# Designing a nanobody against an arginine repressor

A histidine, whose ring can both pack against side chains and form hydrogen bonds, stood out on a helical stretch of the target, the arginine repressor from Eggerthellaceae.

Target sequence: MKKRMQRHDIIREIVRDNEIRTQRELASKLQAKGHECTQATISRDITDMGLLKSSEGIYVLPEDMRLHHMVAELVEEVYTAGYLVVVRTFPGGAAGVAGSIDNAGLVGSLGTVAGDNTIMIAARTPEDAESIREILDGLRRHRS

Starting nanobody: EVQLVESGGGLVQAGGSLRLSCVASGISSGLDFMAWYRQPPGNERDWVATIKDDRTRYADSVKGRFTVSRDNAKNTLYLQMNSLEPEDTATYYCWDVDRGIWGQGTLVTVSS

Modelled complex:
Amino acid sequence: MKKRMQRHDIIREIVRDNEIRTQRELASKLQAKGHECTQATISRDITDMGLLKSSEGIYVLPEDMRLHHMVAELVEEVYTAGYLVVVRTFPGGAAGVAGSIDNAGLVGSLGTVAGDNTIMIAARTPEDAESIREILDGLRRHRS
Amino acid sequence: EVQLVESGGGLVQAGGSLRLSCVASGISSGLDFMAWYRQPPGNERDWVATIKDDRTRYADSVKGRFTVSRDNAKNTLYLQMNSLEPEDTATYYCWDVDRGIWGQGTLVTVSS
């Protein structure tokens, strides 16, 4: 249980930081991080974690895919202001988008406050704010 | 509690058509932002189509063949699948994007 939970956290990191297309690639990245697993274990982890394949054949976390859909459909603009990321949505869209941001657990995000069409994300550092902006702006521009 | 139940799957020959339904129960605010995903045997769930209000989007692999639609009076999401190919064989899931809820899936098998 404990070892499996740690492995799932590492898999989340791997799929977020890399374009993983095959179980073999995932196994290789896990091994590089000190986690040697059988193919059966990796296949089970993929199923248990609900990993999805994007239209480009890349493994994606379900919470990241939800965030992608919400941002692609509802977000107009994304800015930074020091430690803050400011997200502008279409009217009525902010709460749903903020919930998906919180659920995705973006690195460096401390929390969000949403109005009707605006979200304020508090970032740990200005560098984290810029990283979060880049992620969200990338999702906004990537339509399919 | 909100639940999504897919139906309409089955065995069909290549070139054929099927219409999938996803009926929502326990909802109070409609099906404004919905998606279809599919999971081919031995693979992960792949995005198929999204409907947000009146806007629709499709994966390149299904454009021109699949149509997503919604009947608000019946709280039902549809996926019309035409010109089916063996590569379309999968379990199809509806997904409520706003609520983060999946249906149980319905199996579509396309034989050559």

That histidine was the target's His69. Residues were numbered sequentially along each chain, not by an antibody scheme. All structures and outcomes here were predicted by a model, and none was measured. The starting nanobody could not be placed reliably on the target.

## K52F and G100N

It seemed that K52F and G100N, placed together in the starting design, were highly favorable to predicted binding. A defined pose emerged, with Phe52 in CDR2 against the target's Glu73 and Leu74, and Asn100 in CDR3 against its Arg66. Neither substitution could be credited alone, and both were carried forward.

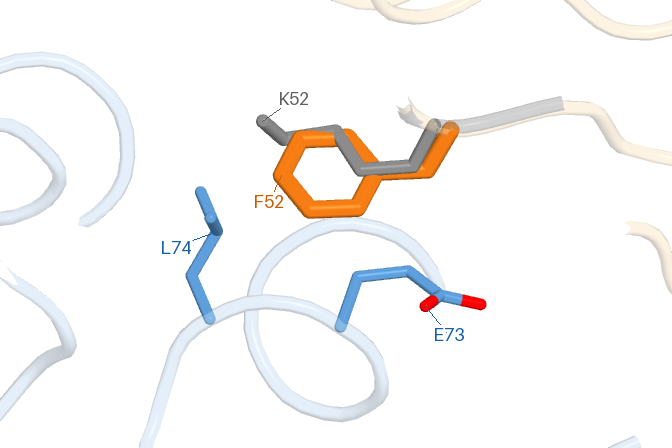
K52F beside Glu73 and Leu74, with the old side chain gray, the new one orange and target residues blue. The close-ups each come from a single predicted structure, whose polar contacts are dashed; the text goes by what most predictions agree on, which may be fewer bonds.

## F33W

As a result of F33W, predicted affinity fell steeply. Phe33 in CDR1 had rested on the target's His69, Met70 and Glu73, whereas the mutant had no dependable pose. The larger indole may not have fitted there.

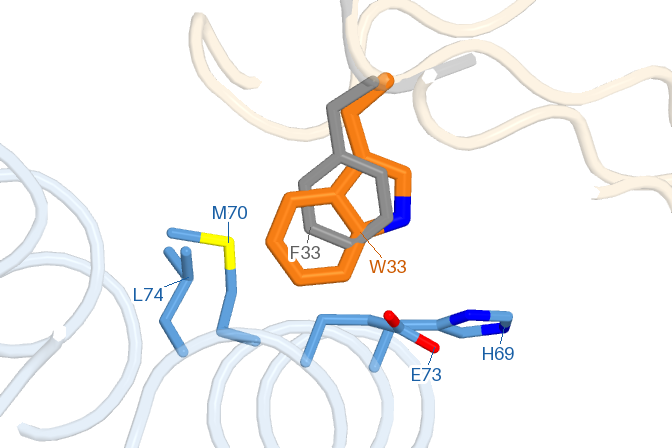
F33W with target residues His69, Met70, Glu73 and Leu74.

## F33Y and R57F

The mutant with F33Y and R57F looked, in the model, like a far worse binder than the best design so far. Its position became uncertain. It added a hydroxyl to the binder's Phe33 and removed the salt bridge from Arg57 in CDR2 to the target's Glu73, so either substitution could have been responsible.

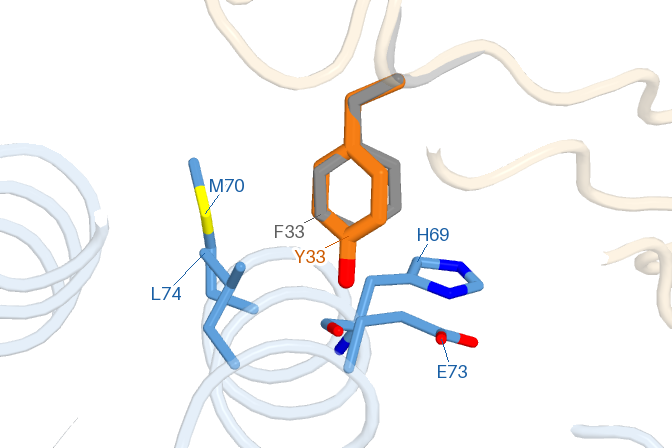
F33Y laid onto the earlier pose, near target residues His69, Met70, Glu73 and Leu74.

## G30S

On this prediction, G30S would make binding about the same. Neither glycine nor serine at this CDR1 position touched the target consistently. The binder's Arg57 gained a hydrogen bond to the backbone of target Arg143 without evident benefit, and Gly30 stayed.

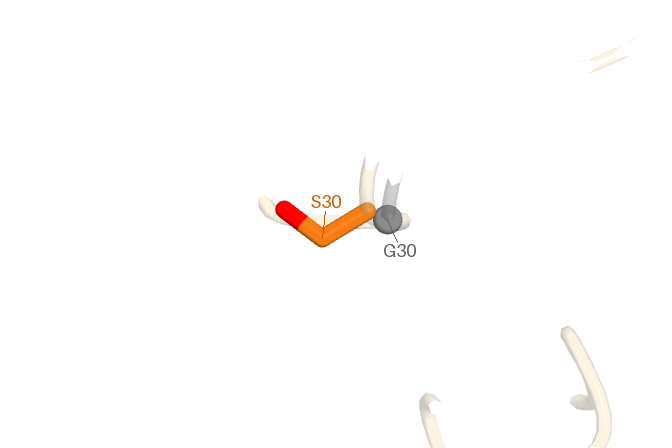
G30S, with no target residue close enough to draw.

## R57T

With R57T, binding was expected to be poorer. Arg57 had lain against the target's Glu73 and Ser144, while threonine only grazed Glu73 and Arg143. Losing the salt bridge to Glu73 probably outweighed any relief from removing a positive charge near Arg143.

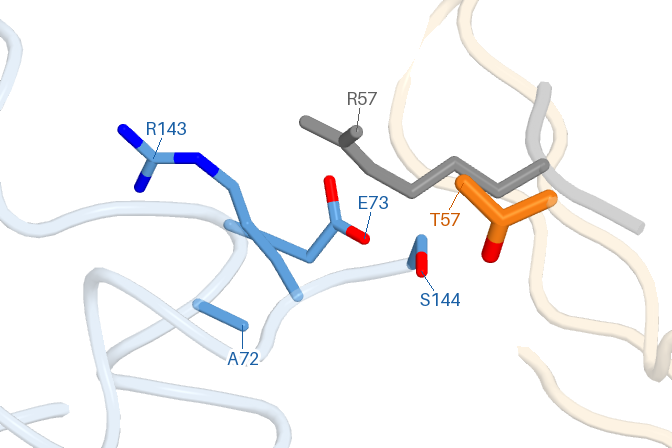
R57T with target residues Ala72, Glu73, Arg143 and Ser144.

## T50Q

Placed in the best design so far, T50Q seemed favorable to predicted binding. Thr50 in CDR2 had scarcely reached the target's His69, but the longer glutamine hydrogen-bonded to both His69 and Glu73. An amide can donate and accept hydrogen bonds, which plausibly suited this pair.

Packing also rearranged. The binder's Phe33 left target His69, Met70 and Glu73, while its Phe52 picked up His69 and Met70, and its Trp95 met target Leu52. Gln50 was kept.

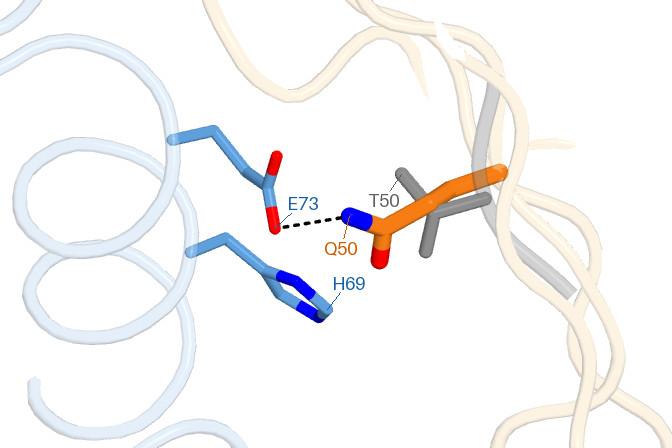
T50Q with target residues His69 and Glu73.

## V97L

As a result of V97L, computed affinity increased. This CDR3 position retained its backbone hydrogen bond to the target's Arg66 and its packing against Arg66 and His69. Yet it lost target Met70, as did the binder's Asp98, and the binder's Trp95 lost His69. These contacts did not explain the gain. Leu97 was carried forward.

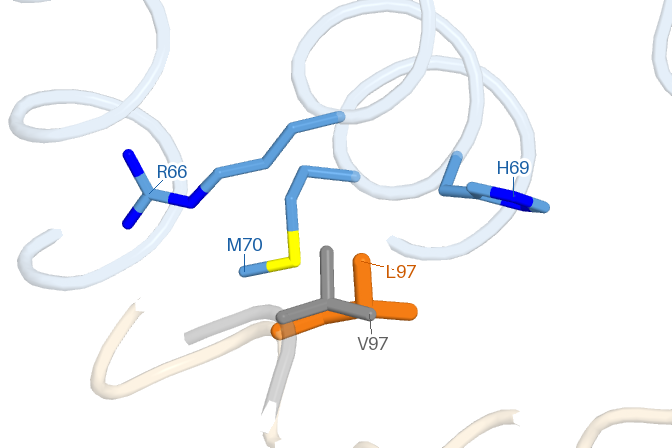
V97L with target residues Arg66, His69 and Met70.

## G30S alongside Gln50 and Leu97

The G30S mutant was modelled as neither a better nor a worse binder than the best design so far. Again, neither residue made lasting contact with the target, and serine was not adopted.

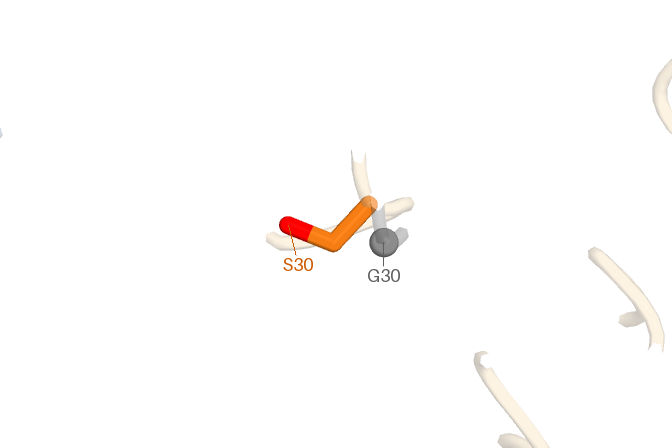
G30S, with no target residue within drawing range.

## F52I

On this prediction, F52I would make binding weaker. Phe52 had spanned the target's His69, Met70, Glu73 and Leu74, and isoleucine held all but Met70. A smaller, branched side chain apparently covered this surface less well than a flat ring.

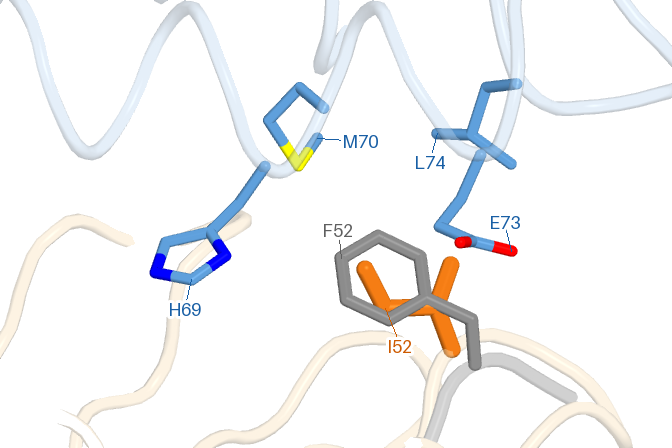
F52I with target residues His69, Met70, Glu73 and Leu74.

## F52M

With F52M, the model suggested that binding was likely to be poorer. Methionine reached the target's Met70 and Glu73 but gave up His69 and Leu74. Being hydrophobic and flexible did not seem enough to replace the ring.

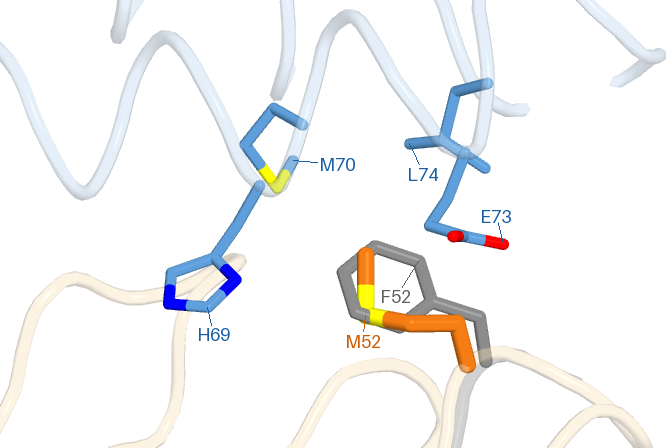
F52M with target residues His69, Met70, Glu73 and Leu74.

## N100T

It seemed that N100T was strongly unfavorable to predicted binding. Asn100 had leaned on the target's Arg66, and with threonine the model could not settle on a pose. Branching close to the backbone may have disturbed CDR3, although the contact alone did not account for so large a drop.

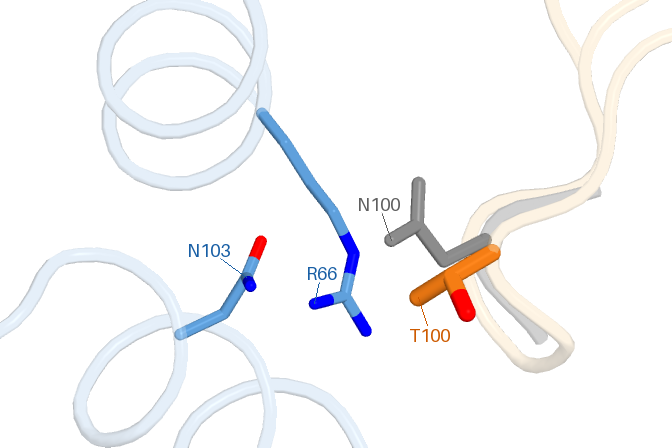
N100T laid onto the earlier pose, near target residues Arg66 and Asn103.

## L97A

Following L97A, modelled affinity decreased sharply. Leucine had packed against the target's Arg66 and His69, with a backbone hydrogen bond to Arg66, whereas alanine merely brushed Arg66. Other contacts were traded, with the binder's Trp47, for example, leaving target His69 for Ser55. Leucine's bulk probably helped to seat the loop.

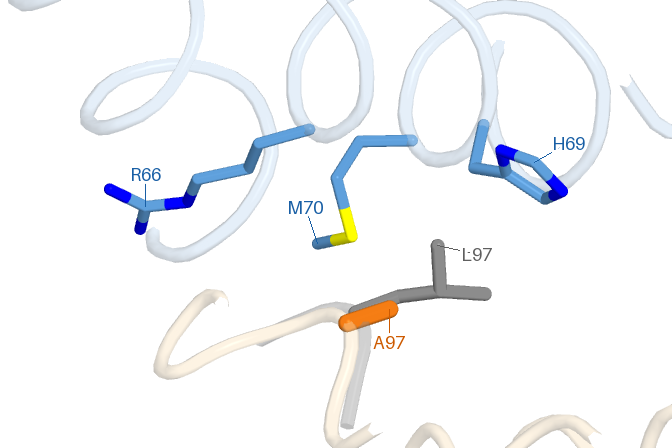
L97A with target residues Arg66, His69 and Met70.

## R57I

The R57I mutant looked like a much worse predicted binder than the best design so far. The salt bridge to the target's Glu73 gave way to faint contact with Glu73 and Arg143. The binder's Arg55 also lost its hydrogen bond to the Glu73 backbone, and framework residues Glu44 and Trp47 parted from target Ile46 and His69, respectively. The charge pair may have steadied the wider interface.

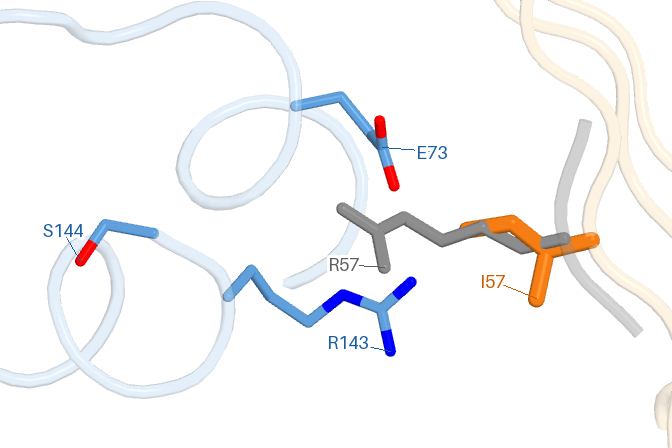
R57I with target residues Glu73, Arg143 and Ser144.

## F33Y and F52I

On this prediction, F33Y with F52I would weaken binding. Tyr33 kept the target's Leu74 and added Met70, but Ile52 lost His69 and Met70, and the binder's Gln50 lost its hydrogen bond to target Glu73. F52I had already been unfavorable alone, and tyrosine did not rescue it.

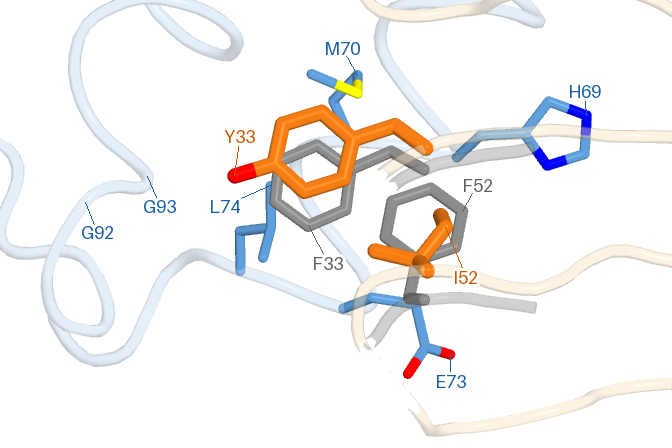
F52I and F33Y with target residues including His69, Met70, Glu73 and Leu74.

## F33T and N100I

If F33T and N100I were made, binding was expected to be far poorer. Phe33 had touched the target's Leu74 and Asn100 its Arg66, but the mutant had no trustworthy placement. Isoleucine branches near the backbone as threonine does, echoing N100T, though losing the Phe33 ring could also have mattered.

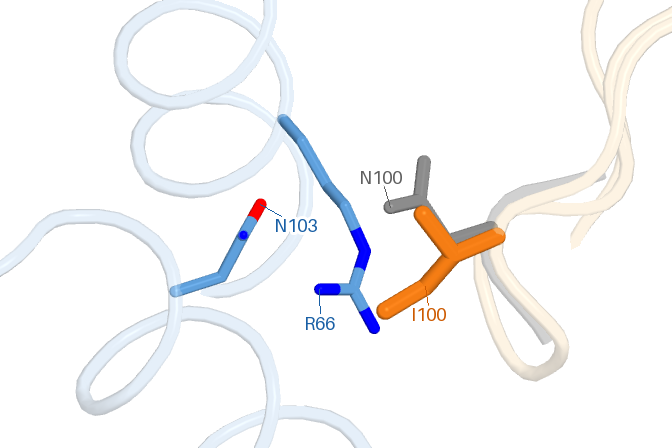
N100I laid onto the earlier pose, near target residues Arg66 and Asn103.

## F52N

In the best design so far, F52N seemed unfavorable to computed binding. The small polar side chain lost the target's His69 and Met70 and only skimmed Glu73 and Leu74. The binder's Phe33 moved from Leu74 to His69 and Glu73, and its Glu44 gained a salt bridge with target Lys53, apparently without making up for the ring.

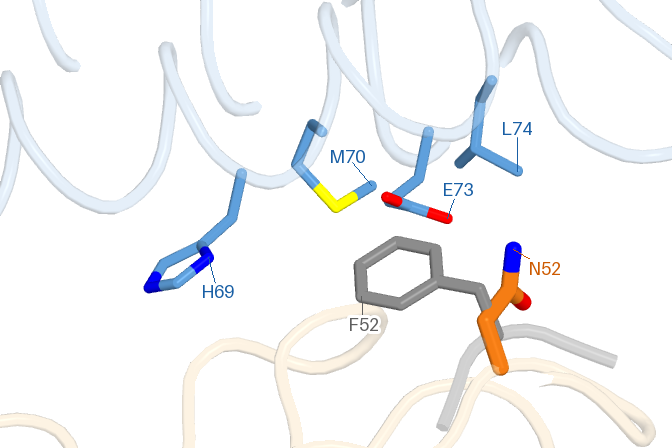
F52N with target residues His69, Met70, Glu73 and Leu74.

## R57F

As a result of R57F, predicted affinity dropped greatly. Arg57 had paired with the target's Glu73, and with phenylalanine no convincing pose remained. Threonine, isoleucine and phenylalanine differed in shape but all lacked positive charge, the likeliest common cause of their losses.

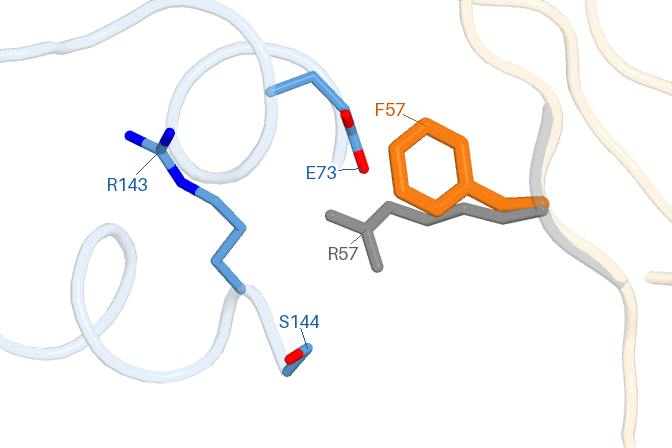
R57F laid onto the earlier pose, near target residues Glu73, Arg143 and Ser144.

## F33M and F52L

The mutant with F33M and F52L looked, as modelled, like a far worse binder than the best design so far. The rings had together covered the target's His69, Met70, Glu73 and Leu74, while their replacements met only Glu73. The pose shifted, bringing the binder's Asp53 near the similarly negative Glu73 and breaking the hydrogen bond from its Tyr37 to His69. The substitutions' effects could not be separated.

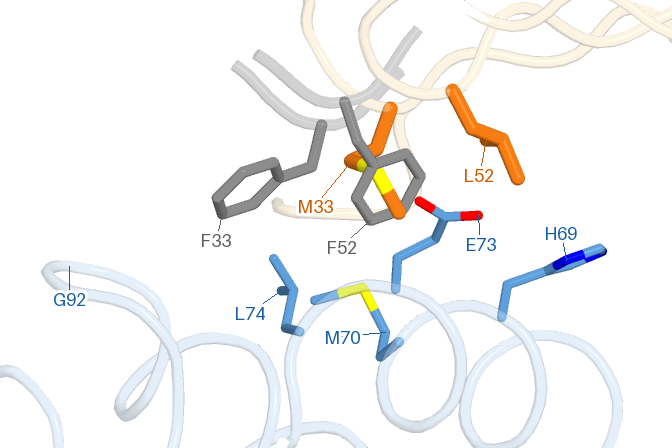
F52L and F33M with target residues His69, Met70, Glu73, Leu74 and Gly92.

## The final design

The overall best carried T50Q, K52F, V97L and G100N, and was predicted to bind far better than the start, with a confidently modelled interface.

Final nanobody: EVQLVESGGGLVQAGGSLRLSCVASGISSGLDFMAWYRQPPGNERDWVAQIFDDRTRYADSVKGRFTVSRDNAKNTLYLQMNSLEPEDTATYYCWDLDRNIWGQGTLVTVSS

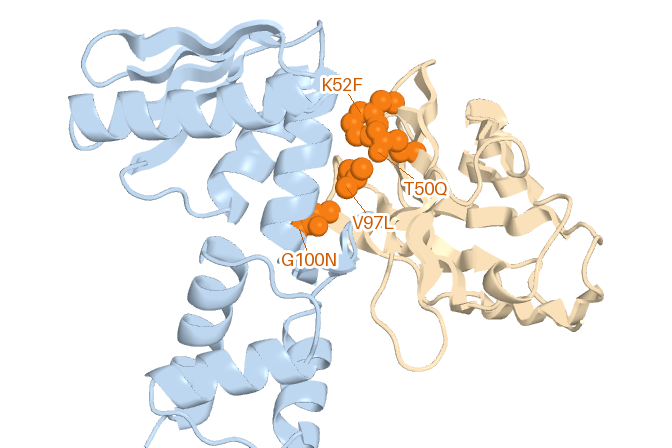
The whole final complex, with the target pale blue, the binder pale orange and side chains that differ from the start as orange spheres.

## What this target wanted from a binder

The predictions favored a CDR2 fitted to the target's helical patch of His69, Met70, Glu73 and Leu74. That meant an aromatic ring at binder position 52 to cover it, a long amide at 50 to hydrogen-bond with His69 and Glu73, and arginine at 57 to join the binder's Arg55 in pairing with Glu73. In CDR1, Phe33 was preferred to tryptophan, its only replacement tested alone.

Around the target's Arg66, the predictions favored a bulky aliphatic leucine at binder position 97 and asparagine at 100. Framework residues Tyr37, Glu44, Arg45 and Trp102 gathered around target Leu52, and Trp47 met His69, though none was varied.

The predictions argued against uncharged residues at binder position 57, nonaromatic ones at 52, alanine at 97 and probably any branching near the backbone at 100. Serine at position 30, away from the interface, offered no predicted gain.